Side-chain swaps in a minibinder against a MazG domain

The starting design is a 72-residue helical minibinder modelled against an Actinomycetes protein containing the putative catalytic core domain of the NTP pyrophosphohydrolase MazG.

Target sequence: MTSDAARDLVAISAWLDAHNGTRDPEAITWARIAKVSEEHGEAVAAFIGATGQNPRKGVTHTLDDVVDELLDVAVTALGAVEHLRGNRGEALDLLAAKIARVADRTRHAPAVSPTAHPTAPTP

Starting design: GIEDFREVLEAYQKEFPNLSEFLGDRHPDFKAAARTQMALMEQAIDAGDKAAFRTAATELVKGFKDAGDALQ

The two are predicted to dock like this:
Amino acid sequence: MTSDAARDLVAISAWLDAHNGTRDPEAITWARIAKVSEEHGEAVAAFIGATGQNPRKGVTHTLDDVVDELLDVAVTALGAVEHLRGNRGEALDLLAAKIARVADRTRHAPAVSPTAHPTAPTP
Amino acid sequence: GIEDFREVLEAYQKEFPNLSEFLGDRHPDFKAAARTQMALMEQAIDAGDKAAFRTAATELVKGFKDAGDALQ
């Protein structure tokens, strides 16, 4: 992840904080978190469209659309992390540290049988 | 104030139709309960009742989790 991405995440979060102004801090934080749920819903809608689950509409999306919506989930979540950390540009470093911890747990997980595929992400 | 929580309600209101469509005819009790809780959240905003808002939102989120677990 680049320093440009870290600056852009701060700019997004700071812009939202500026627009929220003097609103209730609990409401601001909750809305930032609830927005992740909204973006998840958009990813679901894209998947419905990509697989044609709605027979009245058929196929209206691609798997690239699903990827884009999942990236929107990630940007929204990382923006919320910036908000919680005071917009100091820490979100991507925290993400990298989290990924390293998850990967490390996978490398130290008990060996699975030769007929199994390891898929042990941490919570 | 309590009106600031309307953005929270709106985020869940925007998510719900997508989840409802994804579930199709499955989990009709979840859909009815979710609509009820979102209405209670709105009533709580109108009444200035933050505790009622939190209670309804907690039940809504629990419903989402329960529906998600049933798909696993």

The binder's first helix lies along the target, from target Arg23 and Asp24, past Trp30 and Ala34, to Ile48 and Asn54. Its third helix adds contacts around target Glu26 and Trp30. All structures and effects here come from computation, not from experiment. Each trial modifies the best design so far, called the reference, and is compared with it.

Trial 1. The binder swaps are alanine 11 to valine and tyrosine 12 to leucine. Both original residues rest on target Ala34 from the first helix, and the tyrosine also meets target Ser37. Here the pair is predicted to lower binding sharply. No reliable pose emerges, so crowding by valine and loss of the tyrosine are only possible explanations.

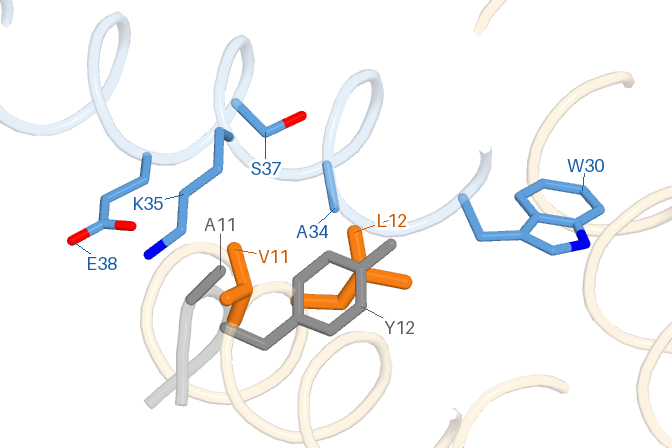
Alanine 11 to valine and tyrosine 12 to leucine near target Trp30, Ala34 and Ser37, with old side chains gray, new ones orange and target residues blue. The close-ups each come from a single predicted structure, whose polar contacts are dashed; the description keeps to bonds found in a majority of the models.

Trial 2. Binder glutamate 7, which forms a salt bridge with target Arg23 and touches Ala31, goes to serine. Predicted binding is on par with the reference, and the swap is not kept. Serine hydrogen-bonds to the same arginine, which may make up for the lost charge pair.

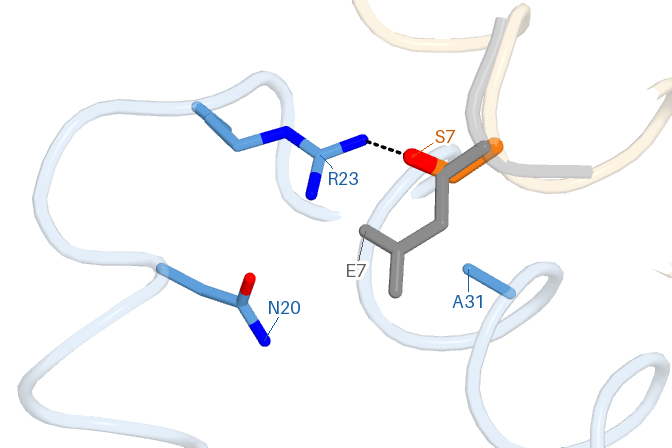
Glutamate 7 to serine near target Asn20, Arg23 and Ala31.

Trial 3. Aspartate 4 to lysine joins glutamate 7 to serine. The binder's aspartate lies against target Arg23 and Asp24, hydrogen-bonding to the latter's backbone. The computed effect is strongly unfavorable, and the binder cannot be placed with confidence. Since serine alone is neutral, lysine is the likelier cause, perhaps through repulsion from target Arg23.

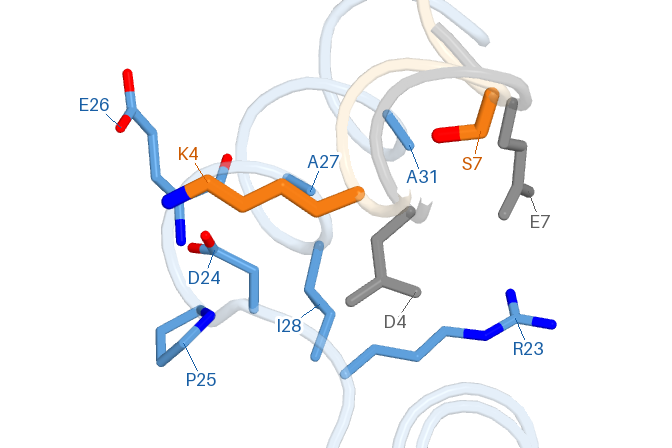
Aspartate 4 to lysine and glutamate 7 to serine, drawn on the reference pose near target Arg23 and Asp24.

Trial 4. The binder takes valine 8 to leucine and alanine 11 to serine. The valine sits on target Trp30 and Ala31, the alanine on target Ala34. This variant is expected to bind far worse. It has no dependable pose; leucine may be too long for the site, but the swaps are not separated.

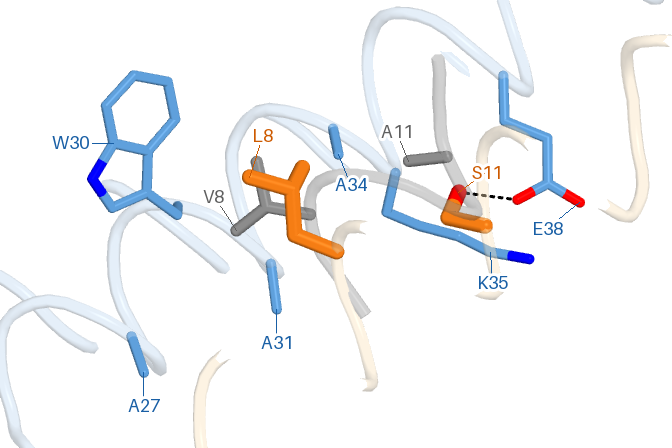
Valine 8 to leucine and alanine 11 to serine near target Trp30, Ala31 and Ala34.

Trial 5. Valine 8 to leucine now comes with phenylalanine 22 to tyrosine, whose original ring touches target Val44, Ile48 and Gln53. For binding, the pair is predicted to be very detrimental. The pose is again uncertain, and suspicion falls on the leucine shared with trial 4.

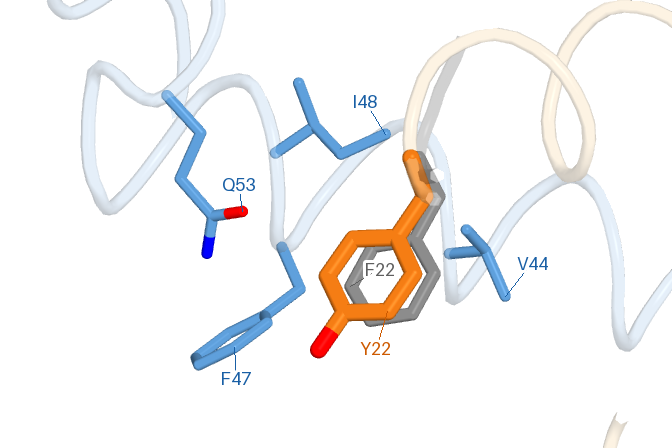
Phenylalanine 22 to tyrosine near target Val44, Phe47, Ile48 and Gln53.

Trial 6. The swaps are leucine 19 to tyrosine and glutamate 21 to glutamine. The binder's leucine grazes target His40 and Val44, while its glutamate touches target Ile48 and hydrogen-bonds to Asn54. Here modelled binding falls. Tyrosine gains packing on target His40, but glutamine keeps only the Ile48 contact, so the lost hydrogen bond may outweigh the gain.

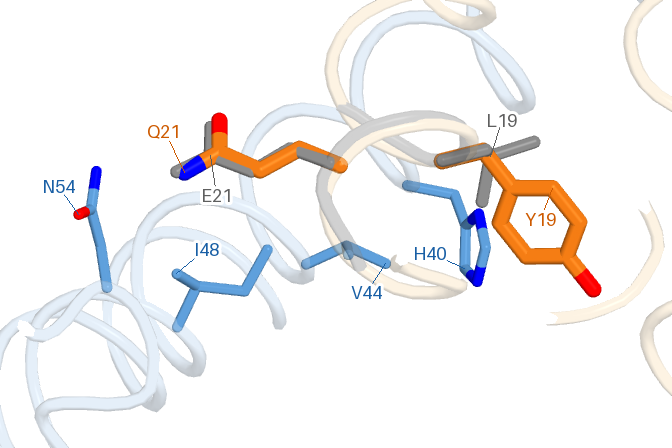
Leucine 19 to tyrosine and glutamate 21 to glutamine near target His40, Ile48 and Asn54.

Trial 7. Binder tyrosine 12, on target Ala34 and Ser37, goes to arginine, and asparagine 18 goes to histidine. The asparagine touches target Gly41 and Ala45 and hydrogen-bonds to the glycine's backbone. The prediction is a binder on par with the reference, which stays. Arginine hydrogen-bonds to target Ser37, while histidine trades the backbone bond for contact with target Val44, so gains and losses may cancel.

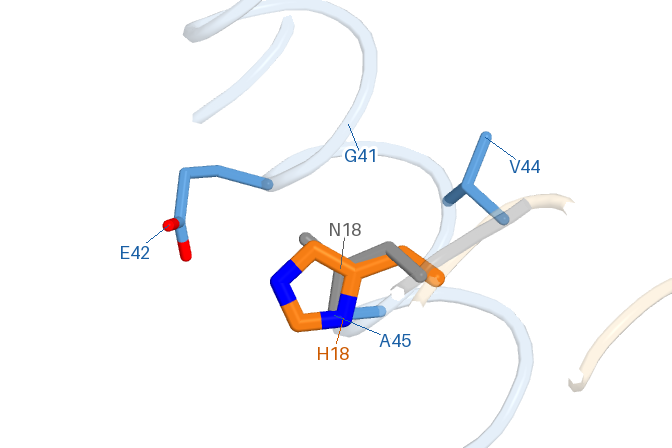
Asparagine 18 to histidine near target Gly41, Val44 and Ala45.

Trial 8. Tyrosine 12 to phenylalanine removes just the hydroxyl from the binder ring on target Ala34 and Ser37. The computed effect is unfavorable. The ring keeps those contacts, but binder Phe53 and Arg54 lose their packing on target Trp30, suggesting that a polar tip here helps seat the binder.

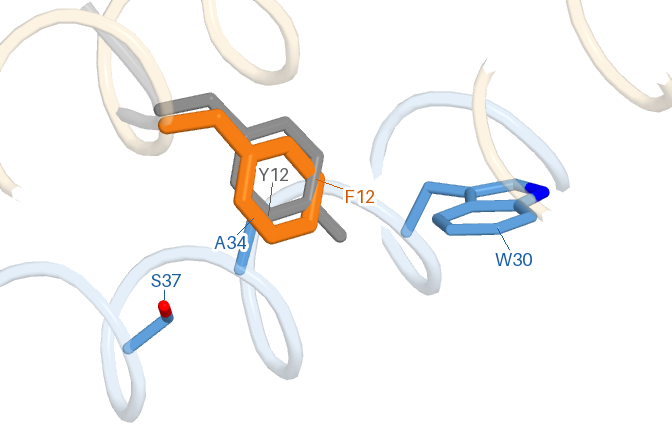
Tyrosine 12 to phenylalanine near target Trp30, Ala34 and Ser37.

Trial 9. Valine 8 to methionine changes the binder residue over target Trp30 and Ala31. The variant is expected to bind worse, and its placement is unresolved. Together with the leucine variants, this suggests little room for a longer side chain.

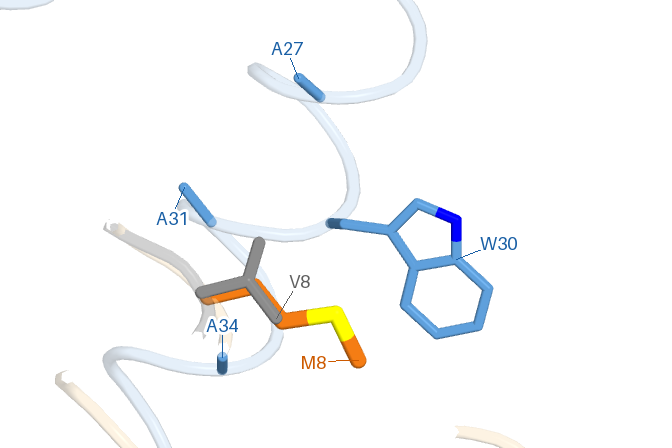
Valine 8 to methionine near target Ala27, Trp30 and Ala31.

Trial 10. The swaps are glutamate 15 to tyrosine and phenylalanine 22 to tyrosine. The binder's glutamate touches target Ser37 and hydrogen-bonds to His40; its phenylalanine meets target Val44, Ile48 and Gln53. For binding, the pair is predicted to be beneficial, and it becomes the reference. Binder Tyr15 keeps the hydrogen bond and covers target Ser37, His40 and Gly41, while binder Tyr22 rests only on target Val44. A flat ring plausibly suits the open surface at a glycine, though neither swap is isolated.

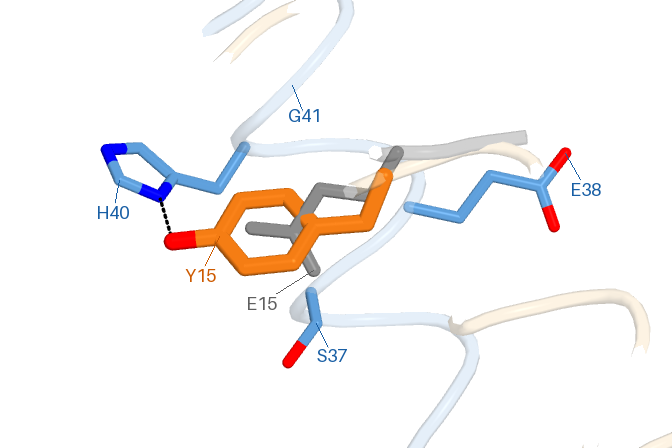
Glutamate 15 to tyrosine near target Ser37, His40 and Gly41.

Trial 11. Valine 8 to proline comes with tyrosine 12 to phenylalanine. The binder's valine lies on target Trp30 and Ala31, and its tyrosine now hydrogen-bonds to that tryptophan. Here predicted binding drops steeply. Both replacements keep the old packing, but the hydrogen bond goes, and proline may distort the first helix.

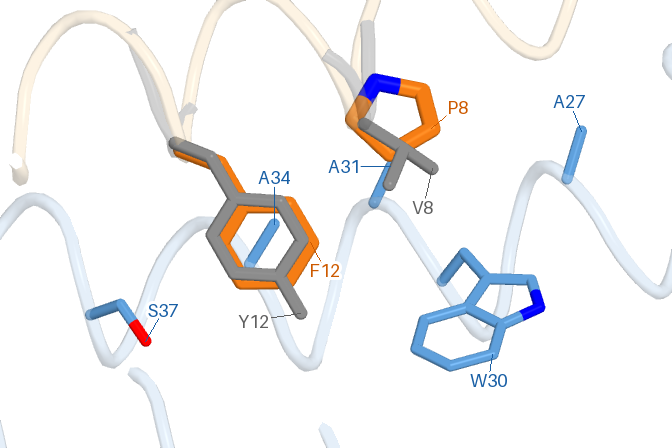
Valine 8 to proline and tyrosine 12 to phenylalanine near target Trp30, Ala31 and Ala34.

Trial 12. Tyrosine 12 to phenylalanine is tried alone in this reference, again facing target Trp30, Ala34 and Ser37. The prediction is a poorer binder. The new ring touches these residues, yet binder Phe5 and Phe53 lose contact with target Trp30, again hinting at altered seating. The smaller loss than in trial 11 implies that proline does harm of its own.

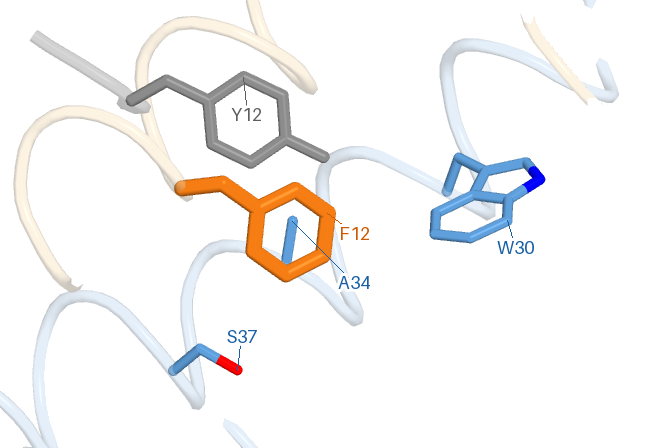
Tyrosine 12 to phenylalanine beside target Trp30, Ala34 and Ser37.

Trial 13. Arginine 54 to lysine changes a residue in the binder's third helix that forms a salt bridge with target Glu26. The computed effect is favorable, and the swap is carried forward. Lysine keeps the bridge and lies against target Trp30, perhaps because its slimmer chain fits beside the ring. Binder Tyr22 gains contact with target Phe47 and a backbone hydrogen bond to Gln53. Binder Tyr12 loses its bond to target Trp30, so that particular bond appears dispensable.

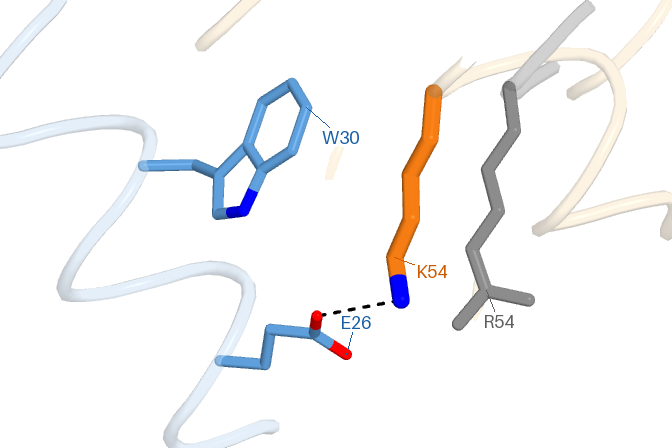
Arginine 54 to lysine near target Glu26 and Trp30.

Trial 14. The binder takes alanine 11 to proline and tyrosine 22 to phenylalanine. The alanine touches target Ala34, and the tyrosine packs against target Val44, Phe47 and Ile48. The variant is expected to bind worse. Proline adds contact with target Lys35, while phenylalanine loses target Phe47. Helix strain, reduced ring packing or both could be responsible.

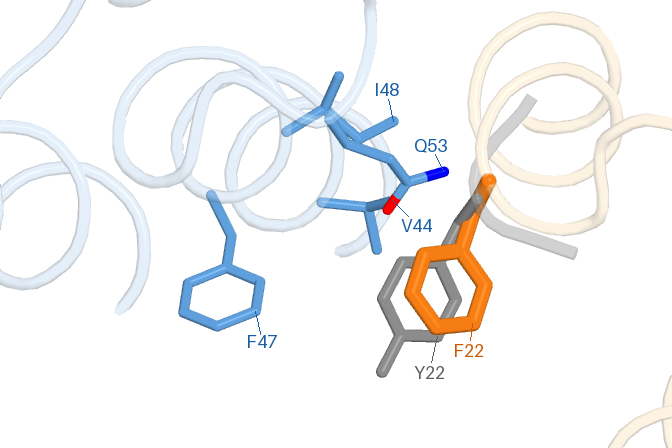
Tyrosine 22 to phenylalanine near target Val44, Phe47 and Ile48.

Trial 15. Glycine 1 to arginine and phenylalanine 53 to tyrosine change the binder's N-terminus and third helix, where the old residues only brush target Asp24 and Trp30, respectively. For binding, the pair is predicted to be very detrimental. Arginine remains peripheral, and the new tyrosine finds no stable contact. Binder Phe5 loses target Trp30, and binder Tyr22 loses target Phe47 and Ile48, but the local contacts do not explain why.

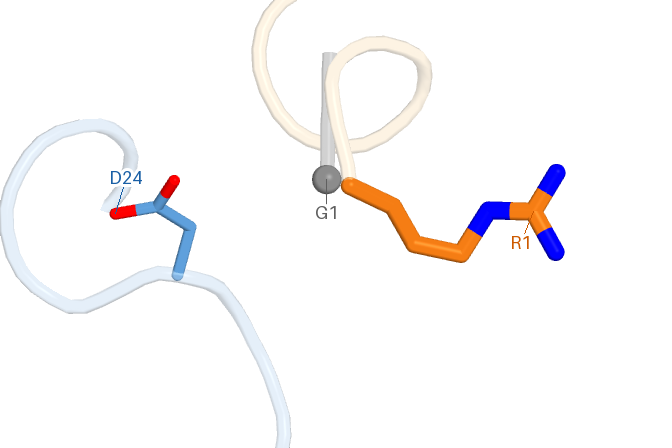
Glycine 1 to arginine near target Asp24.

Trial 16. The swaps are aspartate 4 to phenylalanine and tyrosine 15 to methionine, replacing binder residues that hydrogen-bond to target Asp24 and His40, respectively. Here modelled binding falls sharply. Phenylalanine moves onto target Asn20 through Thr22, Ala27 and Ala31, and methionine touches target Ser37 and Glu38. Both hydrogen bonds vanish, as does binder Glu7's salt bridge with target Arg23. The new packing apparently cannot replace these polar contacts.

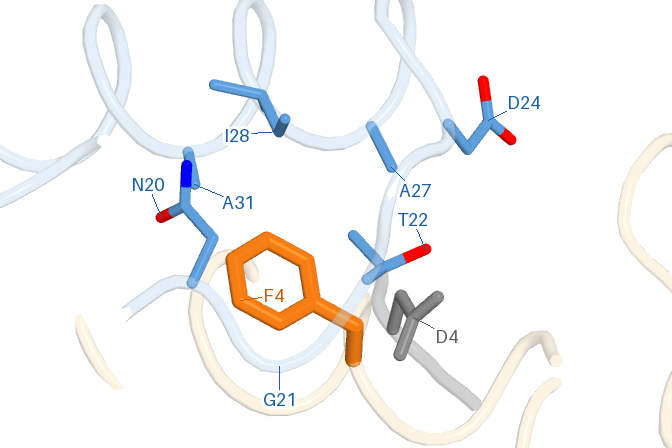
Aspartate 4 to phenylalanine near target Asn20, Thr22, Asp24 and Ala27.

Trial 17. Alanine 11 to proline is paired with lysine 54 to arginine. The binder's alanine rests on target Ala34, and its lysine engages target Glu26 and Trp30. The prediction is a poorer binder than the reference. Proline again reaches target Lys35, while arginine keeps the salt bridge but leaves the tryptophan. Undoing trial 13 may explain the loss, leaving proline's share unclear.

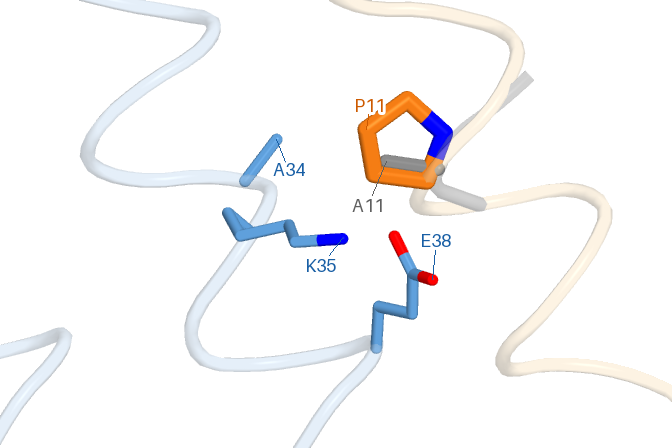
Alanine 11 to proline near target Ala34, Lys35 and Glu38.

Trial 18. Alanine 11 to serine comes with glycine 68 to leucine. The binder's alanine sits on target Ala34; its glycine, in the third helix, has no lasting target contact. The computed effect is favorable, and both swaps enter the reference. Serine keeps the packing and adds a hydrogen bond to target Glu38, while leucine just grazes target His40. The new bond could help, as could a steadier helix without glycine.

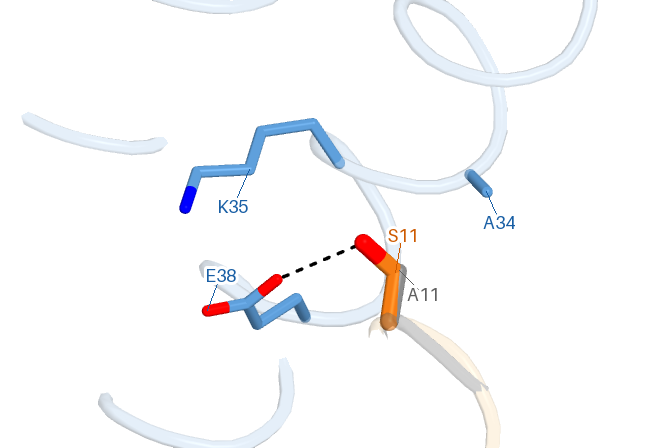
Alanine 11 to serine near target Ala34, Lys35 and Glu38.

Trial 19. Methionine 38 to glutamine and alanine 70 to serine alter the binder's second and third helices at sites with no consistent target contact. The variant is expected to bind about equally, and the reference stays. Neither new residue engages the target, which probably explains the indifference.

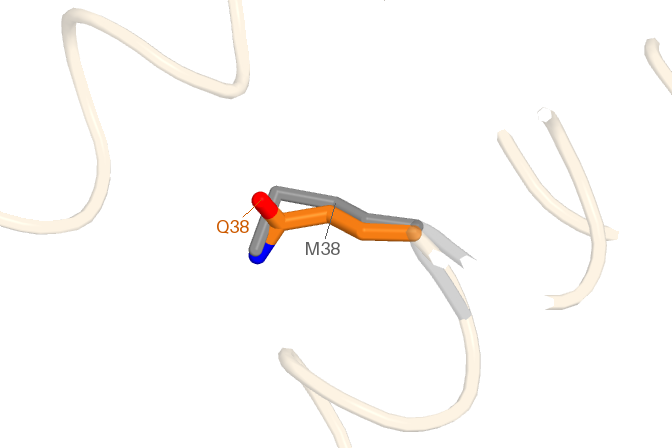
Methionine 38 to glutamine, with no target residue close enough to draw.

The best design overall comes from trial 18. It carries alanine 11 to serine, glutamate 15 to tyrosine, phenylalanine 22 to tyrosine, arginine 54 to lysine and glycine 68 to leucine. Its interface is confidently modelled, and it is predicted to bind far better than the start.

Final design: GIEDFREVLESYQKYFPNLSEYLGDRHPDFKAAARTQMALMEQAIDAGDKAAFKTAATELVKGFKDALDALQ

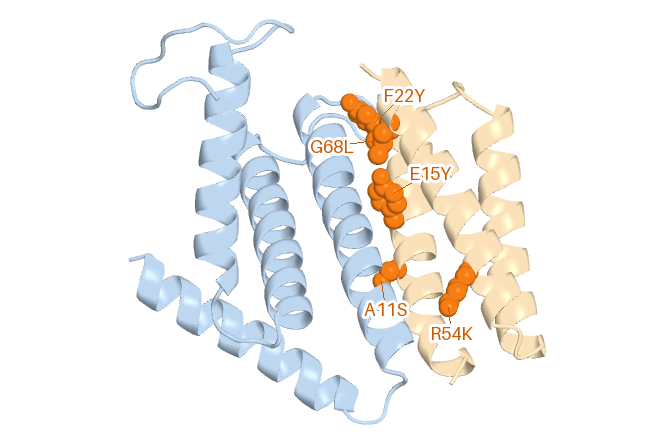
The final complex, with the target pale blue, the binder pale orange and side chains that differ from the start as orange spheres.

For this target, the predictions favor an unbroken first helix with closely fitted side chains. Around target Trp30, that means keeping binder Phe5, a compact Val8 and a polar-tipped Tyr12. Further along, they favor a small Ser11 that can bond to target Glu38, Tyr15 over target His40 and Gly41, and Tyr22 against target Val44, Phe47 and Ile48. Those three swaps and binder Leu68 arrive in pairs, so their individual value is uncertain.

Polar contacts frame this packing: binder Asp4 and Glu7 near target Arg23 (serine also serves at 7), binder Lys14 at target Glu38, and binder Glu21 at target Asn54. From the third helix, lysine is preferred to arginine at 54 for reaching both target Glu26 and Trp30.

The predictions argue against longer side chains or proline at binder position 8, phenylalanine at 12 and lysine at 4. On the weaker evidence of paired swaps, they also discourage phenylalanine at 4, valine or proline at 11, and assuming that marginal contacts such as positions 1 and 53 can be changed freely.